Mutating a nanobody against a lipocalin-like protein

The target was a lipocalin-like domain-containing protein from Flavobacteriaceae: MKKILLKINLLTLLTLVISCTENDDNSSNVDLIIGKWEYSTQYENDIQFTQNDCQPSTIEFTSNGNRTDKYYDQNLANECVLVDNVNLTWTKINNNTYQFNQNGDIYTENVTFENGNNKLILESSDDDGNGNVIIYKFVYNRIN

The starting nanobody, our first baseline, is numbered sequentially along its chain: EVQLVESGGGLVQAGGSLRLSCVASGITYGLKYMAWYRQPPGNERDWVATIRSGGTNYADSVKGRFTVSRDNAKNTLYLQMNSLEPEDTATYYCWDVYRRIWGQGTLVTVSS

Predicted structure:
Amino acid sequence: MKKILLKINLLTLLTLVISCTENDDNSSNVDLIIGKWEYSTQYENDIQFTQNDCQPSTIEFTSNGNRTDKYYDQNLANECVLVDNVNLTWTKINNNTYQFNQNGDIYTENVTFENGNNKLILESSDDDGNGNVIIYKFVYNRIN
Amino acid sequence: EVQLVESGGGLVQAGGSLRLSCVASGITYGLKYMAWYRQPPGNERDWVATIRSGGTNYADSVKGRFTVSRDNAKNTLYLQMNSLEPEDTATYYCWDVYRRIWGQGTLVTVSS
């Protein structure tokens, strides 16, 4: 079940669920993550790598807890087409941590908003079992 | 929909070699940013290697023994594993880093 997820403590997940029921805030329309976001760039261990797709991928978060990621590529006629939709659900665990569920695979990422809340940064990390770490950051810009 | 299917796993003696493949379907423009992970029996999934347009990166435990490569004409990612050790026993997964999709895995068993 968690064999492809980041090494996340299950106890932390349970604690956050209890805390959320007691500390639900009154700003349901202000989760900054809600909306549509367009890929800008990404980093691996602070080294920048930018994908040059024919059209940048997008992430859309909706208030009903759905997330949809769309990816584009060129076909043989050199036309830019949608090649994949990835559907997930999302939950805010705390101010900096969001949980995602993709077909039963549950993982968390750290979330940062920058540039007047118009830039979204998703961060996750893995290790090699010996303390050597790979850190992924994905950067998106808000689109209207 | 993009799907990743790994193959090439099996039983091998320590000191031996295997080449794993990961074939992508549902795309026409090749693999851009890919990784290999492995999950040893009873353990969490560990990062092994990453390949992208800017080069490759390896976990310290496999440097010099494993080589990641790709053939975009075949939409195939490879992991050449040499000088295998019993500690390399795991289910190996390919992962499209950009699209965040996993393959189903292929089992490698290294006997002493």

All structures and binding effects here were computed, not measured.

1. We began with Y58N and A59F in CDR2. Binder Tyr58 grazed target Asn132, and Ala59 rested against target Asp128. Scoring against the target placed this mutant far below the baseline in predicted binding. It could not be positioned reliably. A phenyl ring may have crowded the target's acidic loop, though either mutation could have been responsible.

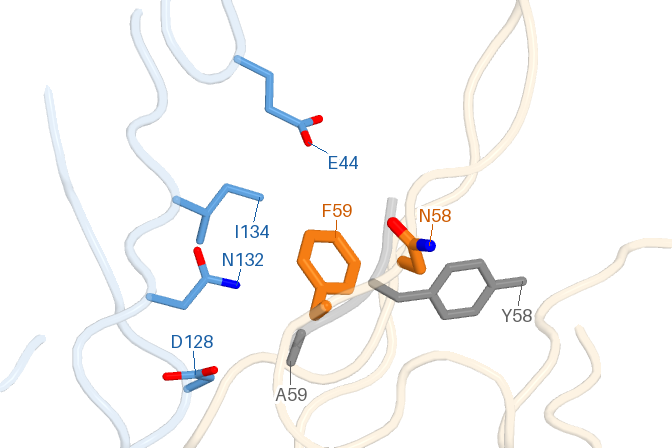
A59F and Y58N overlaid on the baseline pose near target Glu44, Asp128, Asn132 and Ile134, with old side chains gray, new ones orange and target residues blue. Only one of the repeated predictions is pictured each time, with dashes for its possible hydrogen bonds; the text follows the consensus of the predictions, so the two can differ.

2. Next came G30S and Y33R in CDR1. Binder Gly30 had no lasting contact, while Tyr33 lay against target Gln42 and Gln51 and hydrogen-bonded to Glu44. With these mutations, the complex was predicted to be much less stable. No dependable binding geometry emerged. Arginine might seem a natural partner for Glu44, but perhaps it could not replace the ring's flat surface.

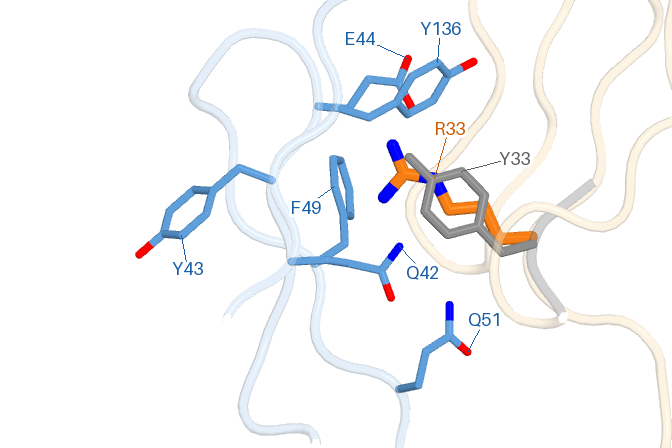
Y33R overlaid on the baseline pose near target Gln42, Glu44, Phe49 and Gln51.

3. We then looked at V97I and R100K in CDR3. Binder Val97 touched target Tyr136; Arg100 formed a salt bridge with target Glu109, touched Phe138 and sat near the like-charged Arg67. The predicted call was sharply reduced binding. The placement became uncertain, although both mutations were conservative. Isoleucine's extra carbon may not have fitted, or lysine may have lacked arginine's reach.

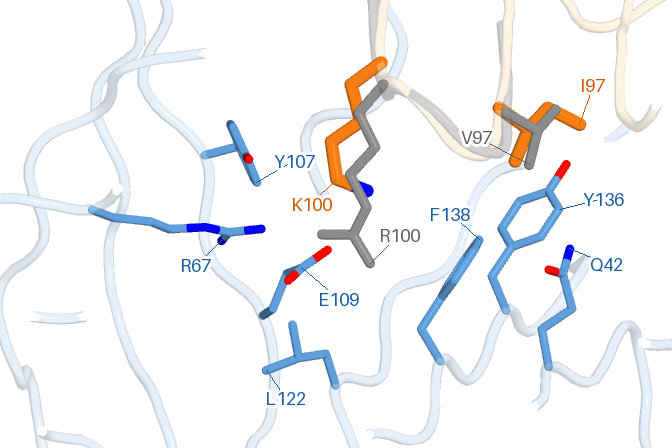
R100K and V97I near target Arg67, Glu109, Tyr136 and Phe138.

4. This mutant combined T50I in CDR2 with V97Q. Binder Thr50 sat against target Glu44, and Val97 against target Tyr136. Given this pair, the model expected greatly diminished binding. It found no convincing arrangement. Plausibly the polarities were mismatched, with a hydrocarbon facing an acid and an amide facing an aromatic ring.

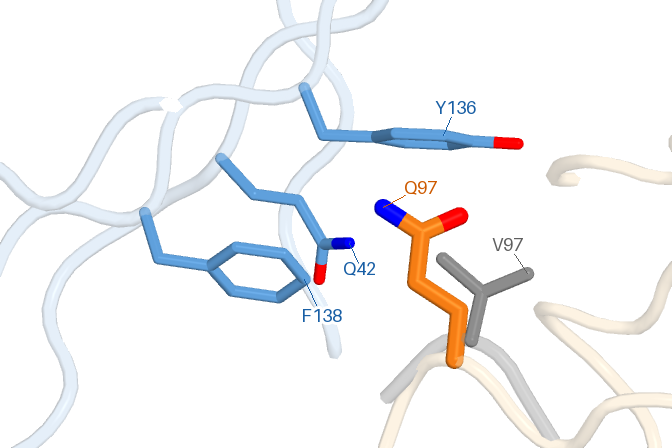
V97Q overlaid on the baseline pose near target Gln42, Tyr136 and Phe138.

5. With Y33N and R99W, two loops changed together. Binder Tyr33 contacted target Gln42, Glu44 and Gln51, while Arg99 lay along target Tyr71 and bonded to it through the backbone. There was reason to expect much weaker binding. The mutant's position was unresolved. Losing a ring at 33, or a positive charge facing this acidic target, could have been the cause.

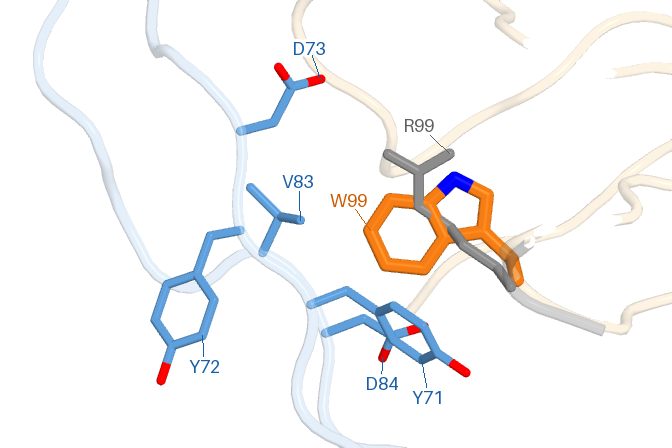
R99W near target Tyr71, Asp73, Val83 and Asp84.

6. Y29K and V97N followed. Binder Tyr29, in CDR1, leaned on target Asp73 and made a backbone hydrogen bond to it; Val97 met target Tyr136. Scoring put predicted binding far beneath the baseline. There was no trustworthy structure to inspect. Any attraction between lysine and Asp73 may have been outweighed by lost nonpolar surface.

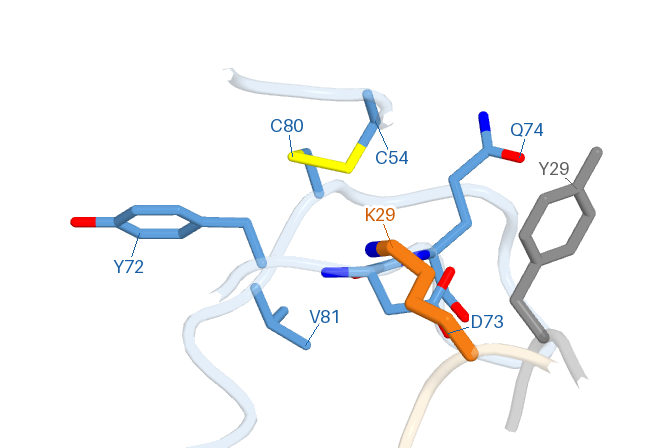
Y29K overlaid on the baseline pose near target Tyr72, Asp73 and Gln74.

7. Here Y33R was paired with R100L. Binder Tyr33 bonded to target Glu44 beside Gln42 and Gln51, and Arg100 reached target Glu109 and Phe138. The complex was expected to lose a great deal of stability. Its geometry was again doubtful. Leucine would relieve repulsion from target Arg67 but forfeit the salt bridge, a cost that could not be separated from losing Tyr33.

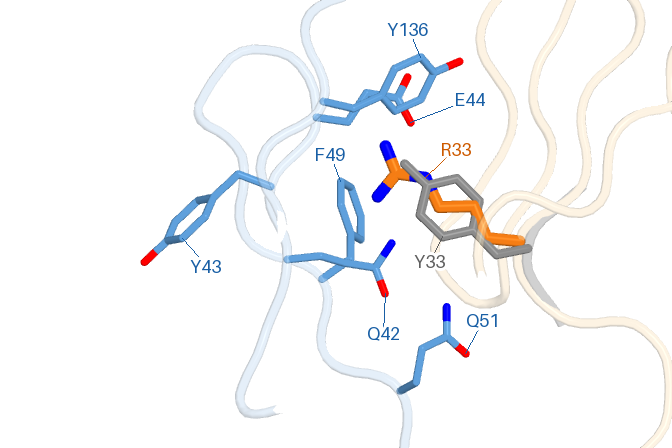
Y33R overlaid on the baseline pose near target Gln42, Glu44, Gln51 and Tyr136.

8. We turned to Y33I and Y58F. Binder Tyr33 held its contacts with target Gln42, Glu44 and Gln51, whereas Tyr58 only brushed target Asn132. The prediction was a steep drop in binding. The nanobody had no well-defined placement. Since Y58F removed just a peripheral hydroxyl, suspicion fell on isoleucine, which is neither flat nor able to bond to Glu44.

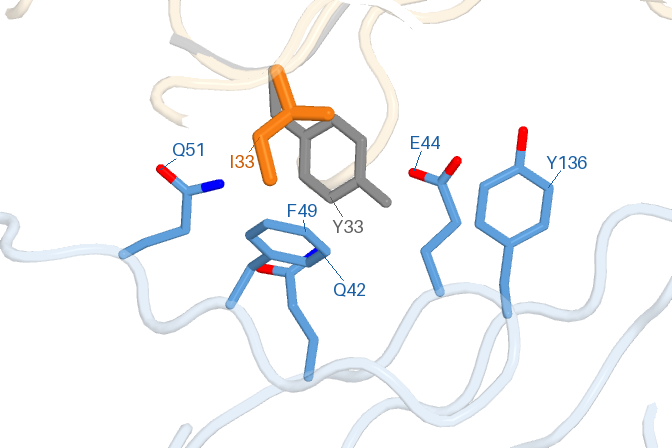
Y33I overlaid on the baseline pose near target Gln42, Glu44, Phe49 and Gln51.

9. G26F and Y33H both lay in CDR1. Binder Gly26 skimmed target Val83, and Tyr33 contacted target Gln42, Glu44 and Gln51. The model expected greatly improved binding, and this mutant became the baseline. Phe26 settled against Val83. His33 hydrogen-bonded to Gln42 and Glu44 and met target Phe49 and Tyr136. Binder Thr50 gained a bond to Glu44 and contact with target Ile134, although Val2 left target Asp84 and Arg99 lost its backbone bond to target Tyr71. Added nonpolar contact and a compact, hydrogen-bonding ring could both have helped.

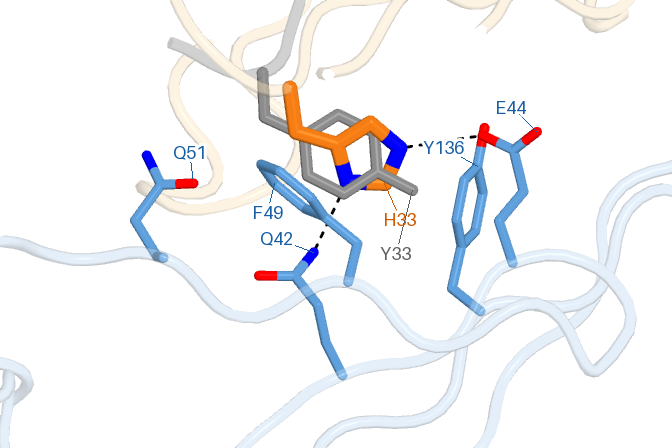
Y33H among target Gln42, Glu44, Phe49, Gln51 and Tyr136.

10. On that background came H33T and, in CDR2, S53K. Binder His33 bonded to target Gln42 and Glu44 and touched Phe49 and Tyr136; Ser53 grazed Phe49. We had reason to expect far weaker binding. The nanobody shifted, Thr33 bonded to target Gln51 instead, and Lys53 found no steady partner. Binder Thr50 also lost its bond to Glu44. Threonine was probably too small to span the site the ring had filled.

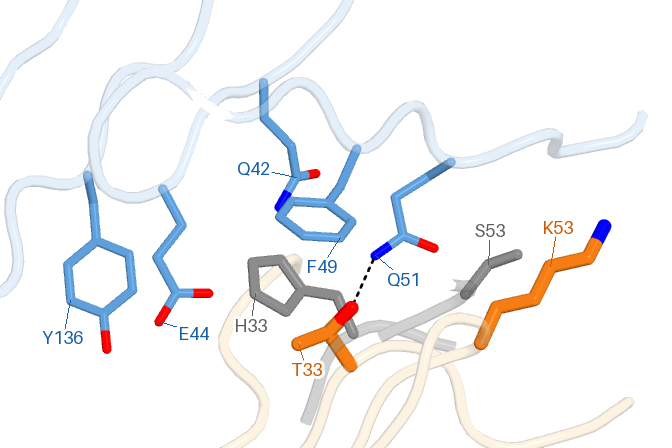
H33T and S53K near target Gln42, Glu44, Phe49, Gln51 and Tyr136.

11. Next were G30R and H33Y. Binder Gly30 had no stable partner, and His33 sat among target Gln42, Glu44, Phe49 and Tyr136. Scoring placed predicted binding below the baseline. Binder Arg30 and Lys32 both gained salt bridges to target Asp73, and Tyr33 bonded to Glu44. However, the bond to Gln42 disappeared, as did binder Thr28's bond to the backbone of target Gln74 and Thr50's contact with target Ile134. The new charge pairs apparently did not repay those losses.

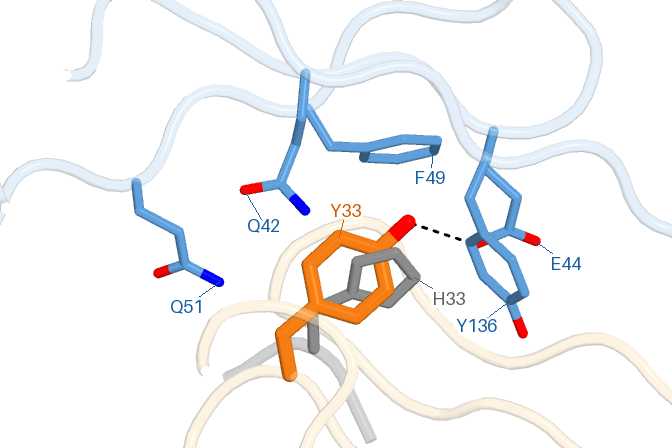
H33Y near target Gln42, Glu44, Phe49, Gln51 and Tyr136.

12. This mutant joined K32P to H33Y. Binder Lys32 rested on target Gln51, beside His33 and its bonds to target Gln42 and Glu44. With both mutations, the complex was predicted to be less stable. The nanobody bound in a different orientation, with Pro32 against target Asp126, Asp128 and Ile134, and Tyr33 against Asp105 and Tyr107. Tyrosine had occupied the original site in other designs, so proline's rigidity or the lost charge was the likelier cause.

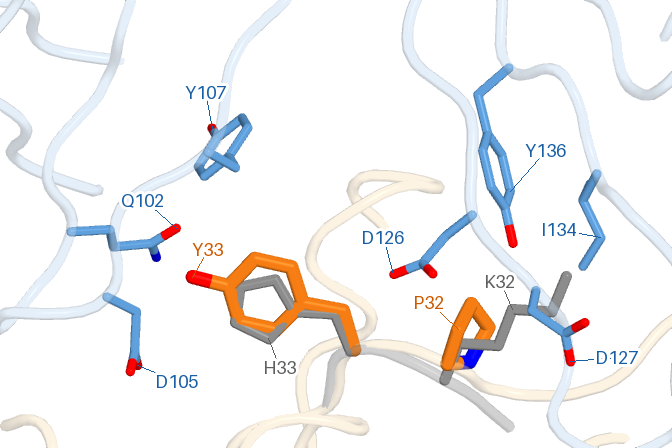
H33Y and K32P, with the old binder overlaid on the new pose, near target Asp105, Tyr107, Asp126 and Ile134.

13. We next considered Y29H and, in CDR2, N57I. Binder Tyr29 lay against target Asp73, while Asn57 lightly touched target Glu44, Asn45 and Ile134. The predicted call was a large loss of binding. His29 added a hydrogen bond to Asp73, and Ile57 remained marginal. Yet binder His33 lost target Phe49 and Tyr136, and Thr50 lost its bond to Glu44. Loosening that central cluster may have mattered more than the bond gained at the edge.

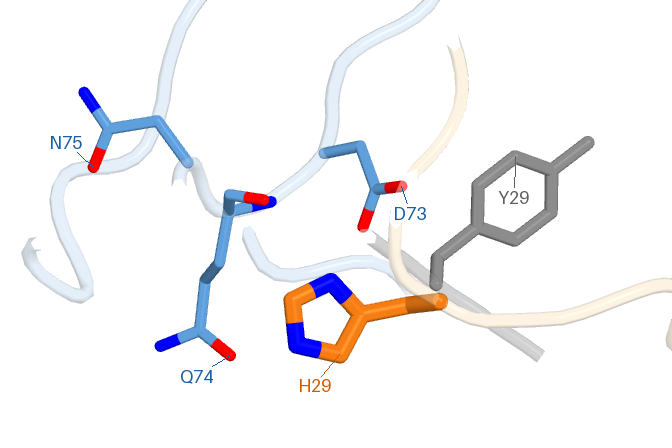
Y29H near target Asp73, Gln74 and Asn75.

14. H33Y now accompanied Y98R in CDR3. Binder His33 contacted target Gln42, Glu44, Phe49 and Tyr136. Tyr98 lay against target Tyr39, Gln51, Asp53 and Tyr71, hydrogen-bonding to Asp53, Ser57 and, through the backbone, Tyr71. The model expected improved binding, and this mutant became the baseline. Arg98 formed a salt bridge with Asp53, kept bonds to Ser57 and Tyr71, and reached target Phe138. Tyr33 also reached Phe138 while bonding to Glu44. Binder Lys32 gained a salt bridge to target Asp73, and Tyr29 met target Val83. Arginine plausibly suited this acidic, aromatic site, but neither mutation was tested alone.

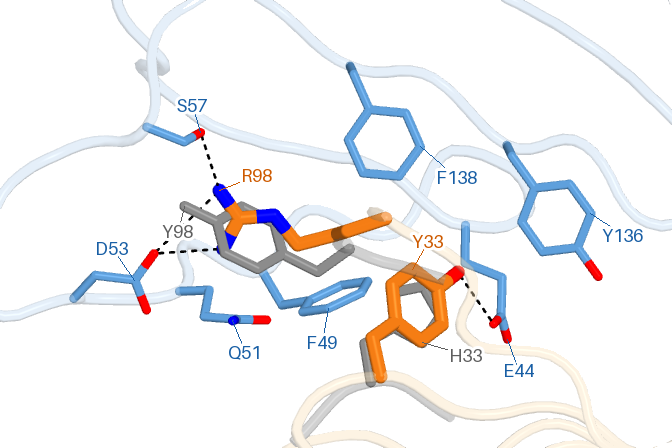
Y98R and H33Y among target Glu44, Phe49, Asp53, Ser57, Tyr136 and Phe138.

15. From there we tried Y29H and T50E. Binder Tyr29 now touched target Val83, while Thr50 bonded to target Glu44 and nestled against Ile134 and Tyr136. There was reason to expect much weaker binding. No reliable complex emerged. A glutamate facing Glu44 would probably be repelled, though His29 had also appeared in an earlier unfavorable pair.

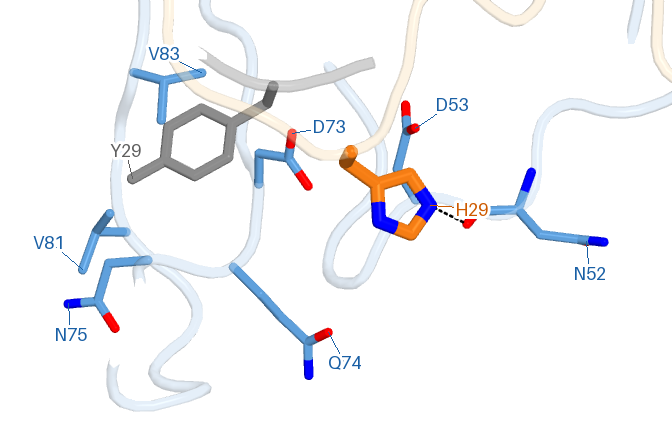
Y29H near target Asp73, Gln74, Val81 and Val83.

16. Then came Y33M and R99Y. Binder Tyr33 contacted target Gln42, Glu44, Phe49, Tyr136 and Phe138. Arg99 lay on target Tyr71, with a salt bridge to Asp84 and a backbone bond to Gln102. Scoring placed predicted binding far under the baseline. The docking was too uncertain to interpret. Methionine offered no ring or hydroxyl, and tyrosine no charge for Asp84, so either could have hurt.

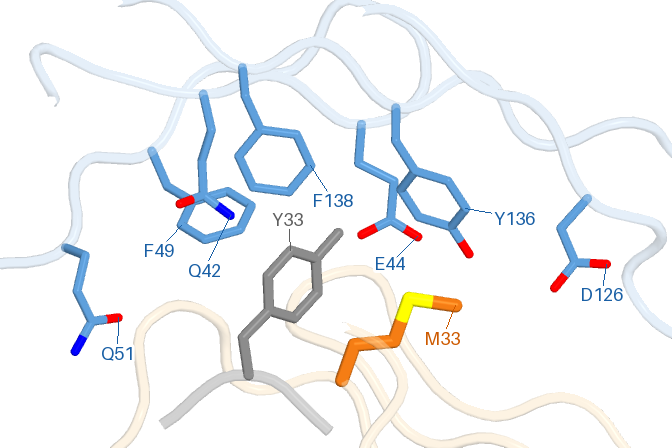
Y33M near target Gln42, Glu44, Phe49, Tyr136 and Phe138.

17. G30P and I101P put prolines in CDR1 and CDR3. Binder Gly30 only skimmed target Asp73, and Ile101 target Asp84. The complex was predicted to be far less stable. Both prolines stayed at the fringe. Binder Tyr29 left target Val83, Lys32 lost its salt bridge to Asp73, and Thr50 switched its hydrogen bond from target Glu44 to Tyr136. Constraining the backbone may have displaced other residues that did more of the work.

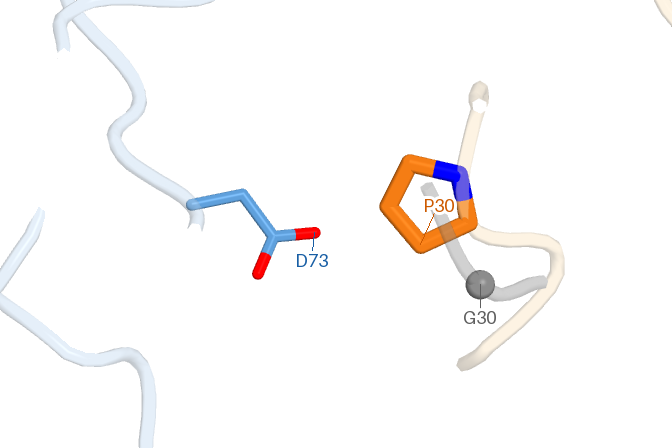
G30P beside target Asp73.

The best design was mutant 14, with far better predicted binding than the start and a confidently modelled interface. Because Tyr33 had been restored, it differed only by G26F and Y98R: EVQLVESGGGLVQAGGSLRLSCVASFITYGLKYMAWYRQPPGNERDWVATIRSGGTNYADSVKGRFTVSRDNAKNTLYLQMNSLEPEDTATYYCWDVRRRIWGQGTLVTVSS

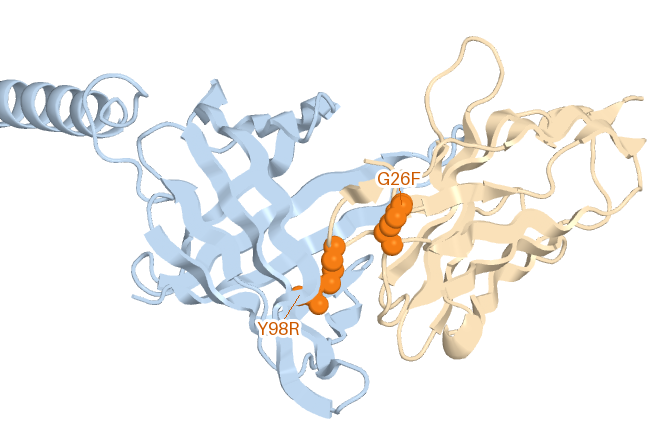
The final complex, with the target pale blue, the binder pale orange and side chains differing from the start as orange spheres.

So what did this target want? The predictions favored an aromatic, hydrogen-bonding residue at binder position 33, tyrosine or histidine depending on context, facing target Gln42, Glu44, Phe49 and Tyr136. Around it, binder Thr50, Arg52 and Asn57 supplied polar partners for Glu44, and compact Val97 fitted against target Tyr136 and Phe138. The framework contributed too, with binder Tyr37 bonding to target Asp126 and Tyr136, and Trp47 pairing backbones with target Asp127.

They also favored positive charges matched to particular acids: binder Lys32 to target Asp53 and Asp73, Arg98 to Asp53, Arg99 to Asp84, and Arg100 to Glu109. Aromatic residues at binder positions 26 and 29 were retained, although only Tyr29 clearly touched target Val83 in the final model.

The predictions argued against nonaromatic residues at 33, an acid at 50, larger or polar replacements for Val97, replacing Arg99 or Arg100, and prolines in these loops. Extra charge pairs or hydrogen bonds at the edge did not guarantee a predicted gain. Every mutation came with a partner, so these remain inferences about individual positions.